Side-chain swaps in a minibinder against bacterial uridine kinase

Target, bacterial uridine kinase: MTGRGAVPSAAGTPPLVIGVAGGTGSGKTSVARAIHEALSLDAVLIDMDAYYRDLAHLPIEERARVNFDHPSAFDLELMVAHLDRLRARQPIEKPTYDYARHTRAAEVVRIEPREVVLVEGILLFTDAALRARLDIKVFVDVADDVRFIRRLRRDVAKRGRTLDTVVEQYLATVRPMHLEFVEPSKRWADVILPEGKENRVGVEMVLARVLMGLAERRAGGGRPPPPGRPPIDAAPGGPYPPRLTEGE

Starting binder: SRERRRRLREVREEVVRAIIRGDNEALREALERLRELLEEFRDSDDEDEREIRRVGLEFLREAVRYLGGQDPRSFAKLGRGIYRFYLVLKR

The predicted pose of the binder on its target:
Amino acid sequence: MTGRGAVPSAAGTPPLVIGVAGGTGSGKTSVARAIHEALSLDAVLIDMDAYYRDLAHLPIEERARVNFDHPSAFDLELMVAHLDRLRARQPIEKPTYDYARHTRAAEVVRIEPREVVLVEGILLFTDAALRARLDIKVFVDVADDVRFIRRLRRDVAKRGRTLDTVVEQYLATVRPMHLEFVEPSKRWADVILPEGKENRVGVEMVLARVLMGLAERRAGGGRPPPPGRPPIDAAPGGPYPPRLTEGE
Amino acid sequence: SRERRRRLREVREEVVRAIIRGDNEALREALERLRELLEEFRDSDDEDEREIRRVGLEFLREAVRYLGGQDPRSFAKLGRGIYRFYLVLKR
């Protein structure tokens, strides 16, 4: 017998991929981590922030000025390719990011394919190719003021930023990009969680949906579920009311 | 004790992993170990250990029901059991 490990029982069906999005400071990472830890170490968690583009060719001063809140900052092609590999039950070498140097680190992390893949990121739902690879889309929806306060505390306490620098960046790029890209992407969510992991029942329902999705795939031969229906107000401009006449 | 809590976390992980993988043989074996460990808490006067046992027994019940036949109505209870048992053991 070869030294190869056992083949997973669901080798003929693709893994279930769960996406967790939300604005900076929403607690989306904590929600994704809670789901990951509640499931199993056999589930994997992939951070979209690891997929920022390599900026090593730029001086550090120029890297610090990059708009990291815009979708163009991410190596989406690599991320999509890695999700496709995991869905084909192939391992990936996930990049790592050096936040102090604002560029990709030399180290990679080998991720083995698992039955459940969790992906989290602020801009996760903005790209159609990424959305096509997500079986369940969760958006963590927290008030703007709470999100700003959380980001401020993190950046001052953990990144050595000044208050003025955090406020300036937030107003210059973080908030405009949130309004343009992050908030509208909520329309693609299958589930909207008000509050973060404090919404215990919400997390329980997400876990229930994951278990159901796994069971459905085993019964249905692995066909991914259809994309979620857009919200009623998703169409640009919405339907125009008809010019009313009597009896209509 | 601390050692019993560590073993409960390990067995919980085995149960959840078996559910995720759809491995009913592993699930049956892990559920039996979970039952045995929860019985070790039967005599506890510690309020936290009594809660661990209560929540663990709820999780055990729903996981056994899942093993006996996957009813869509039971996934809500199983998800609740998975998360609540994780939370009570994390403390």
């Amino acid at each position: 017998m070869t030294g190869r490990g056992a083949v997973p029982s669901a080798a003929g069906t693709p893994p279930l991929v769960i996406g967790v999005a939300g604005g900076t400071g929403s607690g989306k990472t904590s929600v994704a981590r809670a789901i990951h830890e509640a499931l199993s170490l056999d589930a994997v968690l992939i951070d979209m922030d690891a997929y920022y583009r390599d900026l090593a060719h730029l001086p550090i001063e120029e890297r610090a000025r990059v708009n990291f809140d815009h979708p163009s900052a991410f190596d989406l092609e690599l991320m999509v390719a890695h999700l496709d590999r995991l869905r084909a039950r192939q391992p990936i070498e996930k990049p790592t990011y050096d936040y102090a140097r604002h560029t990709r680190a030399a180290e990679v992390v080998r991720i083995e394919p698992r039955e459940v893949v969790l992906v989290e990121g602020i801009l996760l739902f903005t790209d159609a190719a990424l959305r096509a690879r997500l079986d369940i889309k969760v958006f963590v929806d927290v008030a703007d003021d709470v999100r700003f306060i959380r980001r401020l505390r993190r950046d001052v306490a953990k990144r050595g930023r000044t208050l003025d620098t955090v406020v300036e960046q937030y107003l210059a790029t973080v908030r405009p990009m949130h309004l343009e890209f992050v908030e509208p992407s909520k329309r693609w969510a299958d589930v909207i969680l008000p509050e973060g992991k404090e919404n215990r029942v919400g997390v329980e329902m997400v876990l229930a949906r994951v278990l159901m999705g796994l069971a459905e795939r085993r019964a249905g031969g692995g066909r991914p579920p259809p994309p979620g229906r857009p919200p009623i107000d998703a169409a640009p401009g919405g339907p125009y009311p008809p010019r009313l006449t009597e009896g209509e | 004790s601390r050692e019993r809590r560590r073993r409960l976390r390990e067995v919980r992980e085995e149960v959840v992993r078996a559910i995720i993988r759809g491995d009913n043989e592993a699930l049956r074996e892990a559920l039996e170990r979970l039952r045995e460990l929860l019985e070790e808490f039967r005599d506890s006067d510690d309020e936290d250990e009594r809660e661990i046992r209560r929540v663990g027994l709820e999780f055990l019940r729903e996981a056994v029901r899942y093993l006996g036949g996957q009813d869509p109505r039971s996934f809500a209870k199983l998800g609740r059991g998975i998360y609540r048992f994780y939370l009570v053991l994390k403390r």

All structures and binding effects described here came from computation rather than from experiment.

1. The first mutant made three swaps in the binder: E to Q at position 13, R to D at position 21 and Y to E at position 83. It scored far below the starting design, which remained the reference. In that design, E13 and R21 on binder helix 1 met a target loop, E13 through a hydrogen bond to S40 and R21 through a salt bridge to D42. Y83, on binder helix 4, lay against target A34, R200, V203, E204 and L207. The mutant could not be placed reliably on the target. Its new acidic side chains may have been repelled by target D42 and E204, but the effects of the three swaps could not be separated.

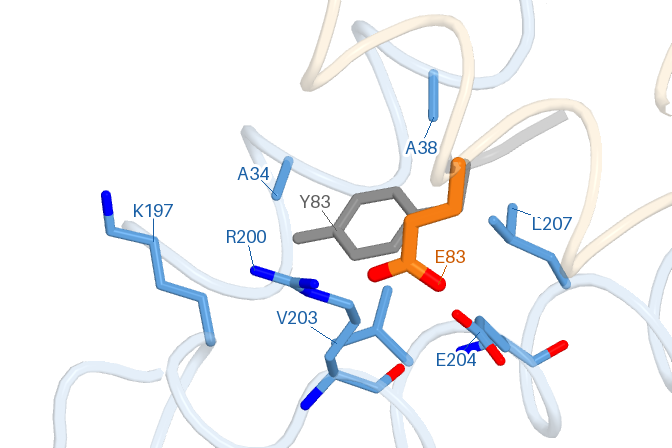
Y to E at binder position 83, laid onto the reference pose near target A34, R200, V203, E204 and L207, with the old side chain gray, the new one orange and target residues blue. Each close-up shows one of several predicted models, with close polar atoms joined by dashes; the discussion ignores those that don't recur across predictions.

2. Next came E to N at position 13, I to M at position 20 and R to N at position 21. Predicted affinity was much lower. Binder I20 had rested against target L39, E115 and L214, with a backbone hydrogen bond to R218. The mutant was modelled on a different surface altogether. Its M20 lay among target I149, L152, R153 and V156, its N13 met L163 and hydrogen-bonded to D164, and its N21 grazed A157. Losing the branched isoleucine and the salt bridge to target D42 together probably made the original site less favorable.

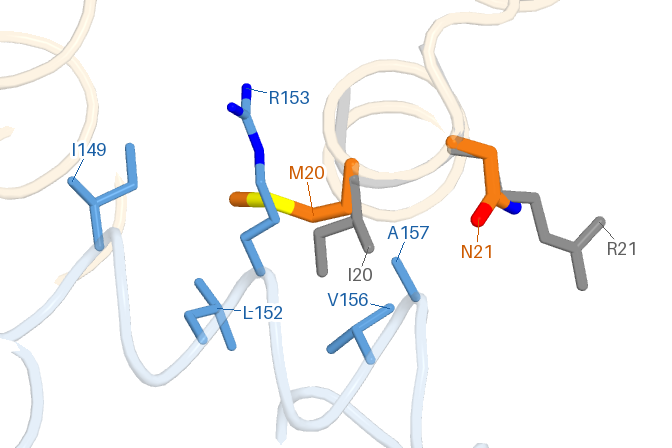
I to M at position 20 and R to N at position 21, with the old binder laid onto the new pose near target I149, L152, R153, V156 and A157.

3. A single swap, R to Y at position 12, left the modelled interaction about as strong as before. On binder helix 1, R12 had leaned on target A38 and hydrogen-bonded to its backbone. Tyrosine kept the hydrogen bond, though not the packing, which suggested that a hydrogen-bonding group could serve here without a positive charge. The reference kept its arginine.

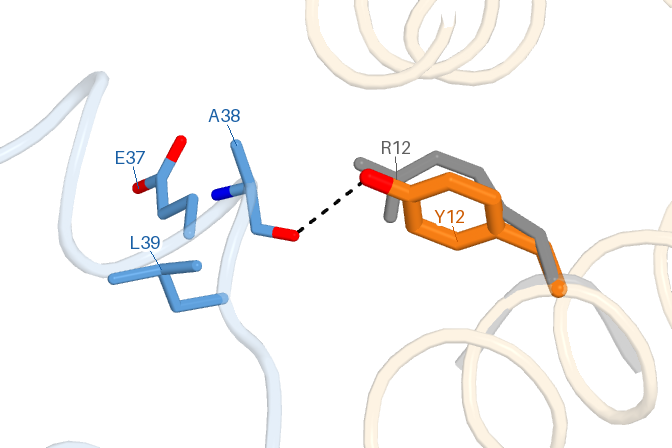
R to Y at position 12, beside target E37, A38 and L39.

4. With E to T at position 13, F to M at position 75 and Y to S at position 86, the modelled interaction got weaker. Binder T13 touched target L41 instead of S40. On helix 4, F75 had covered target L211, M212 and A215, and methionine no longer reached A215. Binder Y86 had lain across target E37 and A38 and hydrogen-bonded to E37, whereas the small serine only brushed A38. New contacts from binder Y66 to target R218 and from binder P72 to target M212 did not make up the difference. The loss of broad aromatic surfaces was a plausible cause, although neither ring was tested alone.

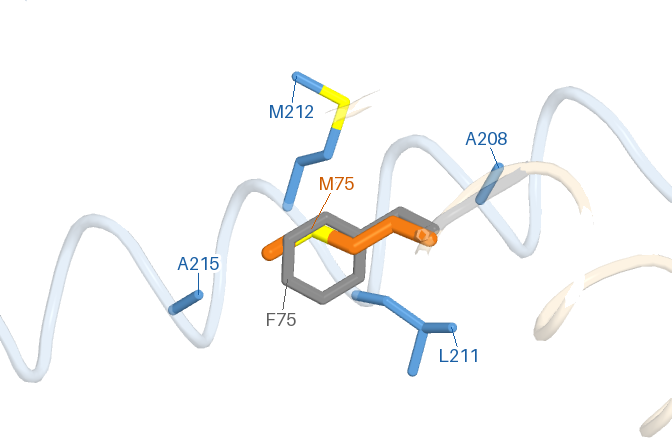
F to M at position 75, facing target A208, L211, M212 and A215.

5. Swapping N to D at position 24 made no appreciable difference to predicted affinity. This position on binder helix 2 had no consistent contact with the target as either residue, so the added charge presumably had little to act on. The starting design stayed the reference.

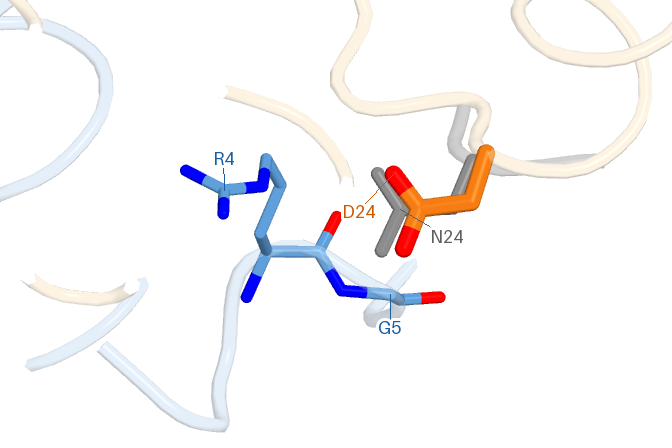
N to D at position 24, with target R4 and G5.

6. The mutant with only Y to Q at position 83 scored far below the reference. It had no dependable binding pose, so its new contacts could not be read. The tyrosine ring had occupied a patch formed by the target's nonpolar A34, V203 and L207 together with R200 and E204, whose charged tips sit on nonpolar stems. Glutamine is smaller, flexible and polar, and probably covered this patch poorly. Because it is uncharged, the result also suggested that losing the ring could have been enough to sink mutant 1, even without repulsion.

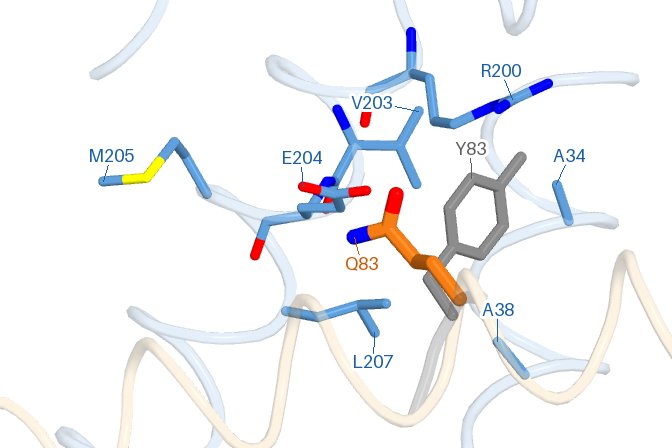
Y to Q at position 83, laid onto the reference pose among target A34, R200, V203, E204 and L207.

7. This mutant combined N to D at position 24, A to I at position 76 and Y to F at position 83. Predicted affinity was higher, and it became the reference. Binder F83 kept the same target neighbors as tyrosine, so the hydroxyl appeared dispensable as long as the ring remained. On helix 4, A76 had skimmed target A208, and the larger isoleucine lightly reached M205 as well. Binder D24 now lay against the oppositely charged target R4. Elsewhere, binder R17 gained contact with target L41, and binder Y66 hydrogen-bonded to target R218. The swap at 24 had been neutral alone, but the gain could not be assigned to any one change.

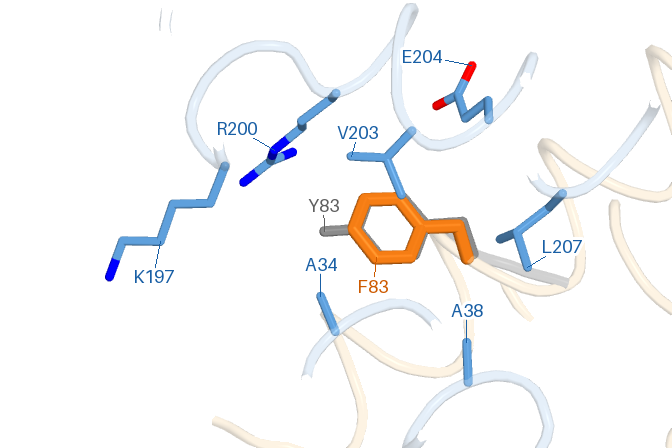
Y to F at position 83, surrounded by target A34, R200, V203, E204 and L207.

8. The swaps I to E at position 20, R to Q at position 21 and Y to L at position 86 made the modelled interaction much weaker. No trustworthy pose emerged. In the reference, binder I20 touched target L39 and L214 but also the acidic D42 and E115, a setting likely to disfavor glutamate. Glutamine at 21 could not form the salt bridge to target D42, and leucine at 86 had no hydroxyl to offer target E37. Any of these might have contributed.

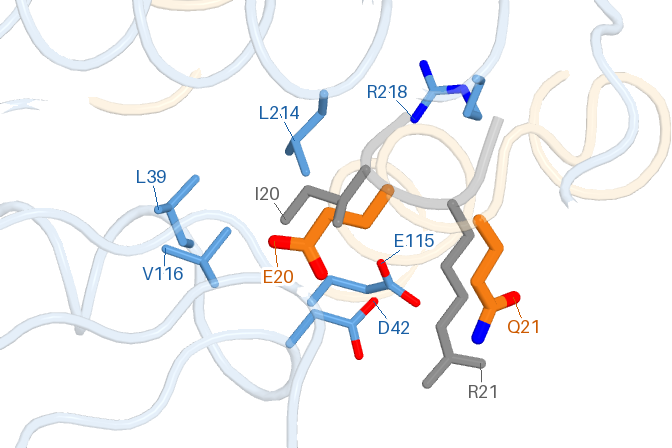
I to E at position 20 and R to Q at position 21, laid onto the reference pose near target L39, D42, E115, L214 and R218.

9. After R to K at position 21, I to S at position 82 and K to H at position 90, predicted affinity fell sharply. Binder K21 preserved the salt bridge to target D42, which pointed toward the helix 4 swaps as likelier causes. Binder I82 had sat against target A38 and L211, while serine made only glancing contact with A38. Binder K90 had paired with target E37, while the shorter, mostly neutral histidine found no lasting partner. Binder R17, F83 and Y86 also lost their packing against target L41, A34 and A38, respectively, as though the interface had loosened more widely.

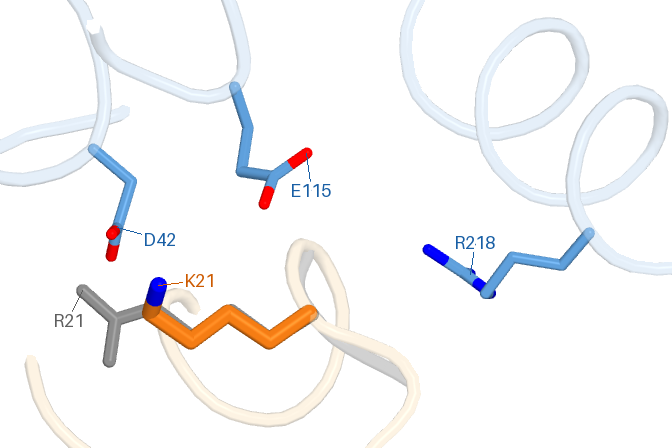
R to K at position 21, near target D42, E115 and R218.

10. A mutant carrying D to R at position 24, Y to L at position 66 and I to H at position 82 scored far below the reference. Its placement on the target was uncertain, leaving only the old contacts as a guide. Binder D24 and Y66, the latter on helix 3, had both touched target R4, and Y66 had hydrogen-bonded to target R218. Arginine at 24 might have repelled R4, and leucine lacked the tyrosine's hydroxyl. Histidine at 82, like serine before it, may have been too polar for target A38 and L211.

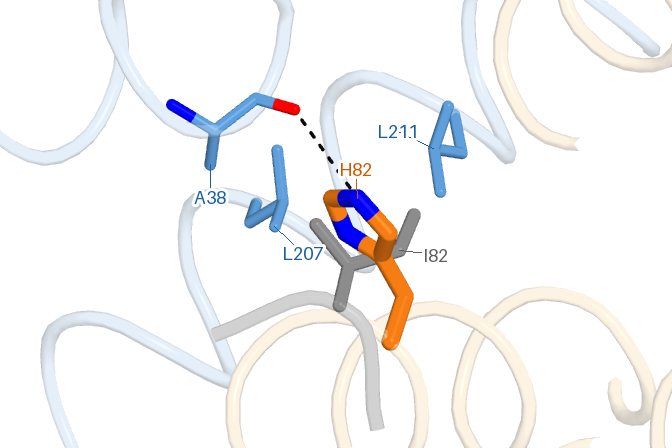
I to H at position 82, with target A38, L207 and L211.

11. Changing only E to K at position 13 strengthened the modelled interaction, and this mutant became the reference. Binder E13 had hydrogen-bonded to target S40. Lysine gave up that bond but lay along both S40 and L41. Its long nonpolar stem may have suited the leucine, and a positive charge may have been more welcome near a loop that also carried target D42, though K13 formed no salt bridge.

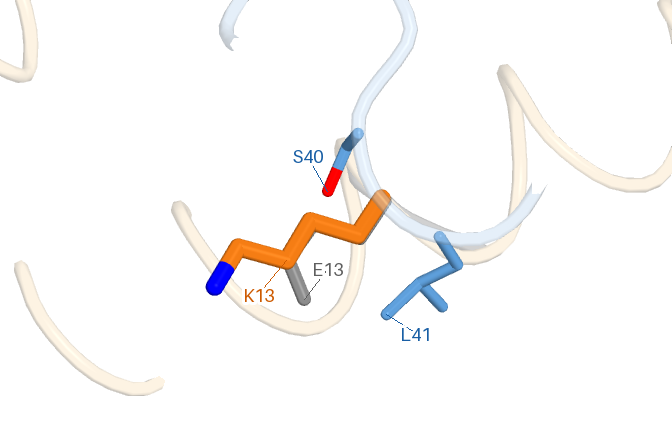
E to K at position 13, alongside target S40 and L41.

12. Then came R to Y at position 12, L to E at position 78 and R to M at position 84. Predicted affinity was far lower, and the binder found no convincing pose. The swap at 12 had been harmless in the starting design, so suspicion fell on helix 4. There, binder L78 had packed against target L211, and binder R84 had formed a salt bridge with target E204. Placing a charge beside that leucine while removing an ion pair was probably costly.

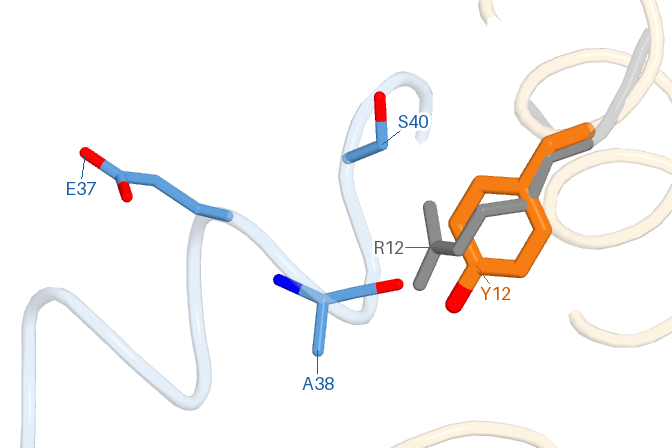
R to Y at position 12, laid onto the reference pose beside target E37, A38 and S40.

13. When R to Y at position 12 was joined by I to H at position 20 and I to H at position 76, the modelled interaction got much weaker. Again the complex could not be modelled with confidence. Binder I76 had only brushed target A208, whereas I20 had nestled among target L39, D42, E115 and L214. A polar ring at 20 therefore seemed the likelier problem, though this mutant did not isolate it.

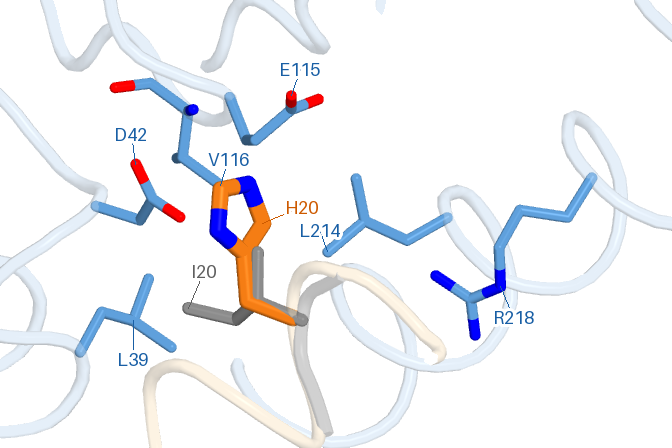
I to H at position 20, laid onto the reference pose near target L39, D42, E115, L214 and R218.

14. The lone swap E to M at position 14 scored about level with the reference and was not kept. Both side chains, on binder helix 1, made only faint contact with target L41. Binder R17 gained a salt bridge to target D42, showing that an extra contact in a model need not bring higher predicted affinity.

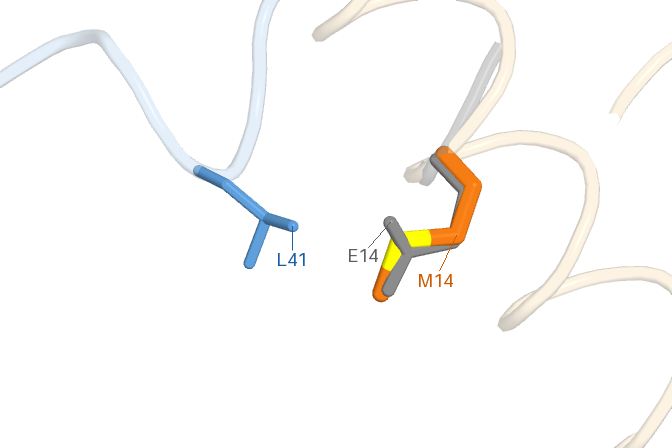
E to M at position 14, next to target L41.

15. Together, V to A at position 11, E to M at position 14 and D to T at position 71 raised predicted affinity, and all three were kept. Neither position 11 on helix 1 nor position 71 in a loop touched the target consistently, before or after, and binder M14 still only grazed target L41. Binder K13 lost contact with target S40. The salt bridge from binder R17 to target D42 appeared again, but it had brought no gain in mutant 14. The contacts did not explain this improvement.

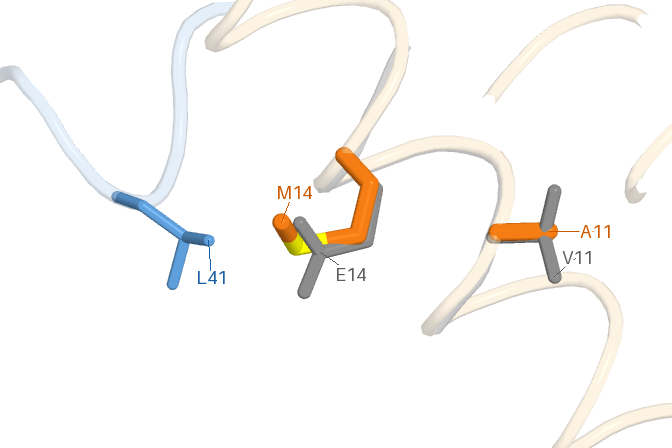
E to M at position 14 and V to A at position 11, with target L41.

Mutant 15 was the best design overall and scored far above the start. It differed from the starting binder in carrying A11, K13, M14, D24, T71, I76 and F83, and its interface was predicted with confidence.

Final binder: SRERRRRLREARKMVVRAIIRGDDEALREALERLRELLEEFRDSDDEDEREIRRVGLEFLREAVRYLGGQTPRSFIKLGRGIFRFYLVLKR

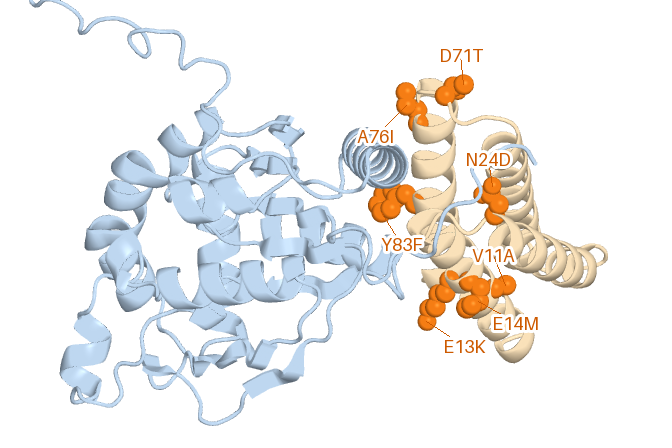
The whole final complex, with the target pale blue, the binder pale orange and the side chains that differ from the start shown as orange spheres.

The predictions favored a binder whose helix 4 presented a nonpolar face to the target's helices. The clearest preference was for an aromatic ring at binder position 83, against target A34, V203 and L207, where tyrosine or phenylalanine served. Binder F75, I76, L78 and I82 extended that face over target A38, M205, L211, M212 and A215, while binder Y86 and K90 met target E37 with a hydrogen bond and a salt bridge. On helix 1, the favored pattern was a hydrogen bond from position 12 to the backbone of target A38, isoleucine at 20 against target L39 and L214, and positive side chains at 13, 17 and 21 along target L41 and D42. The predictions disfavored polar replacements at binder positions 20, 78, 82 and 83, loss of the rings at 75 and 86, and loss of the positive charges facing target E37, D42 and E204. Apart from position 83, these cautions came from mutants with several swaps and were correspondingly less certain.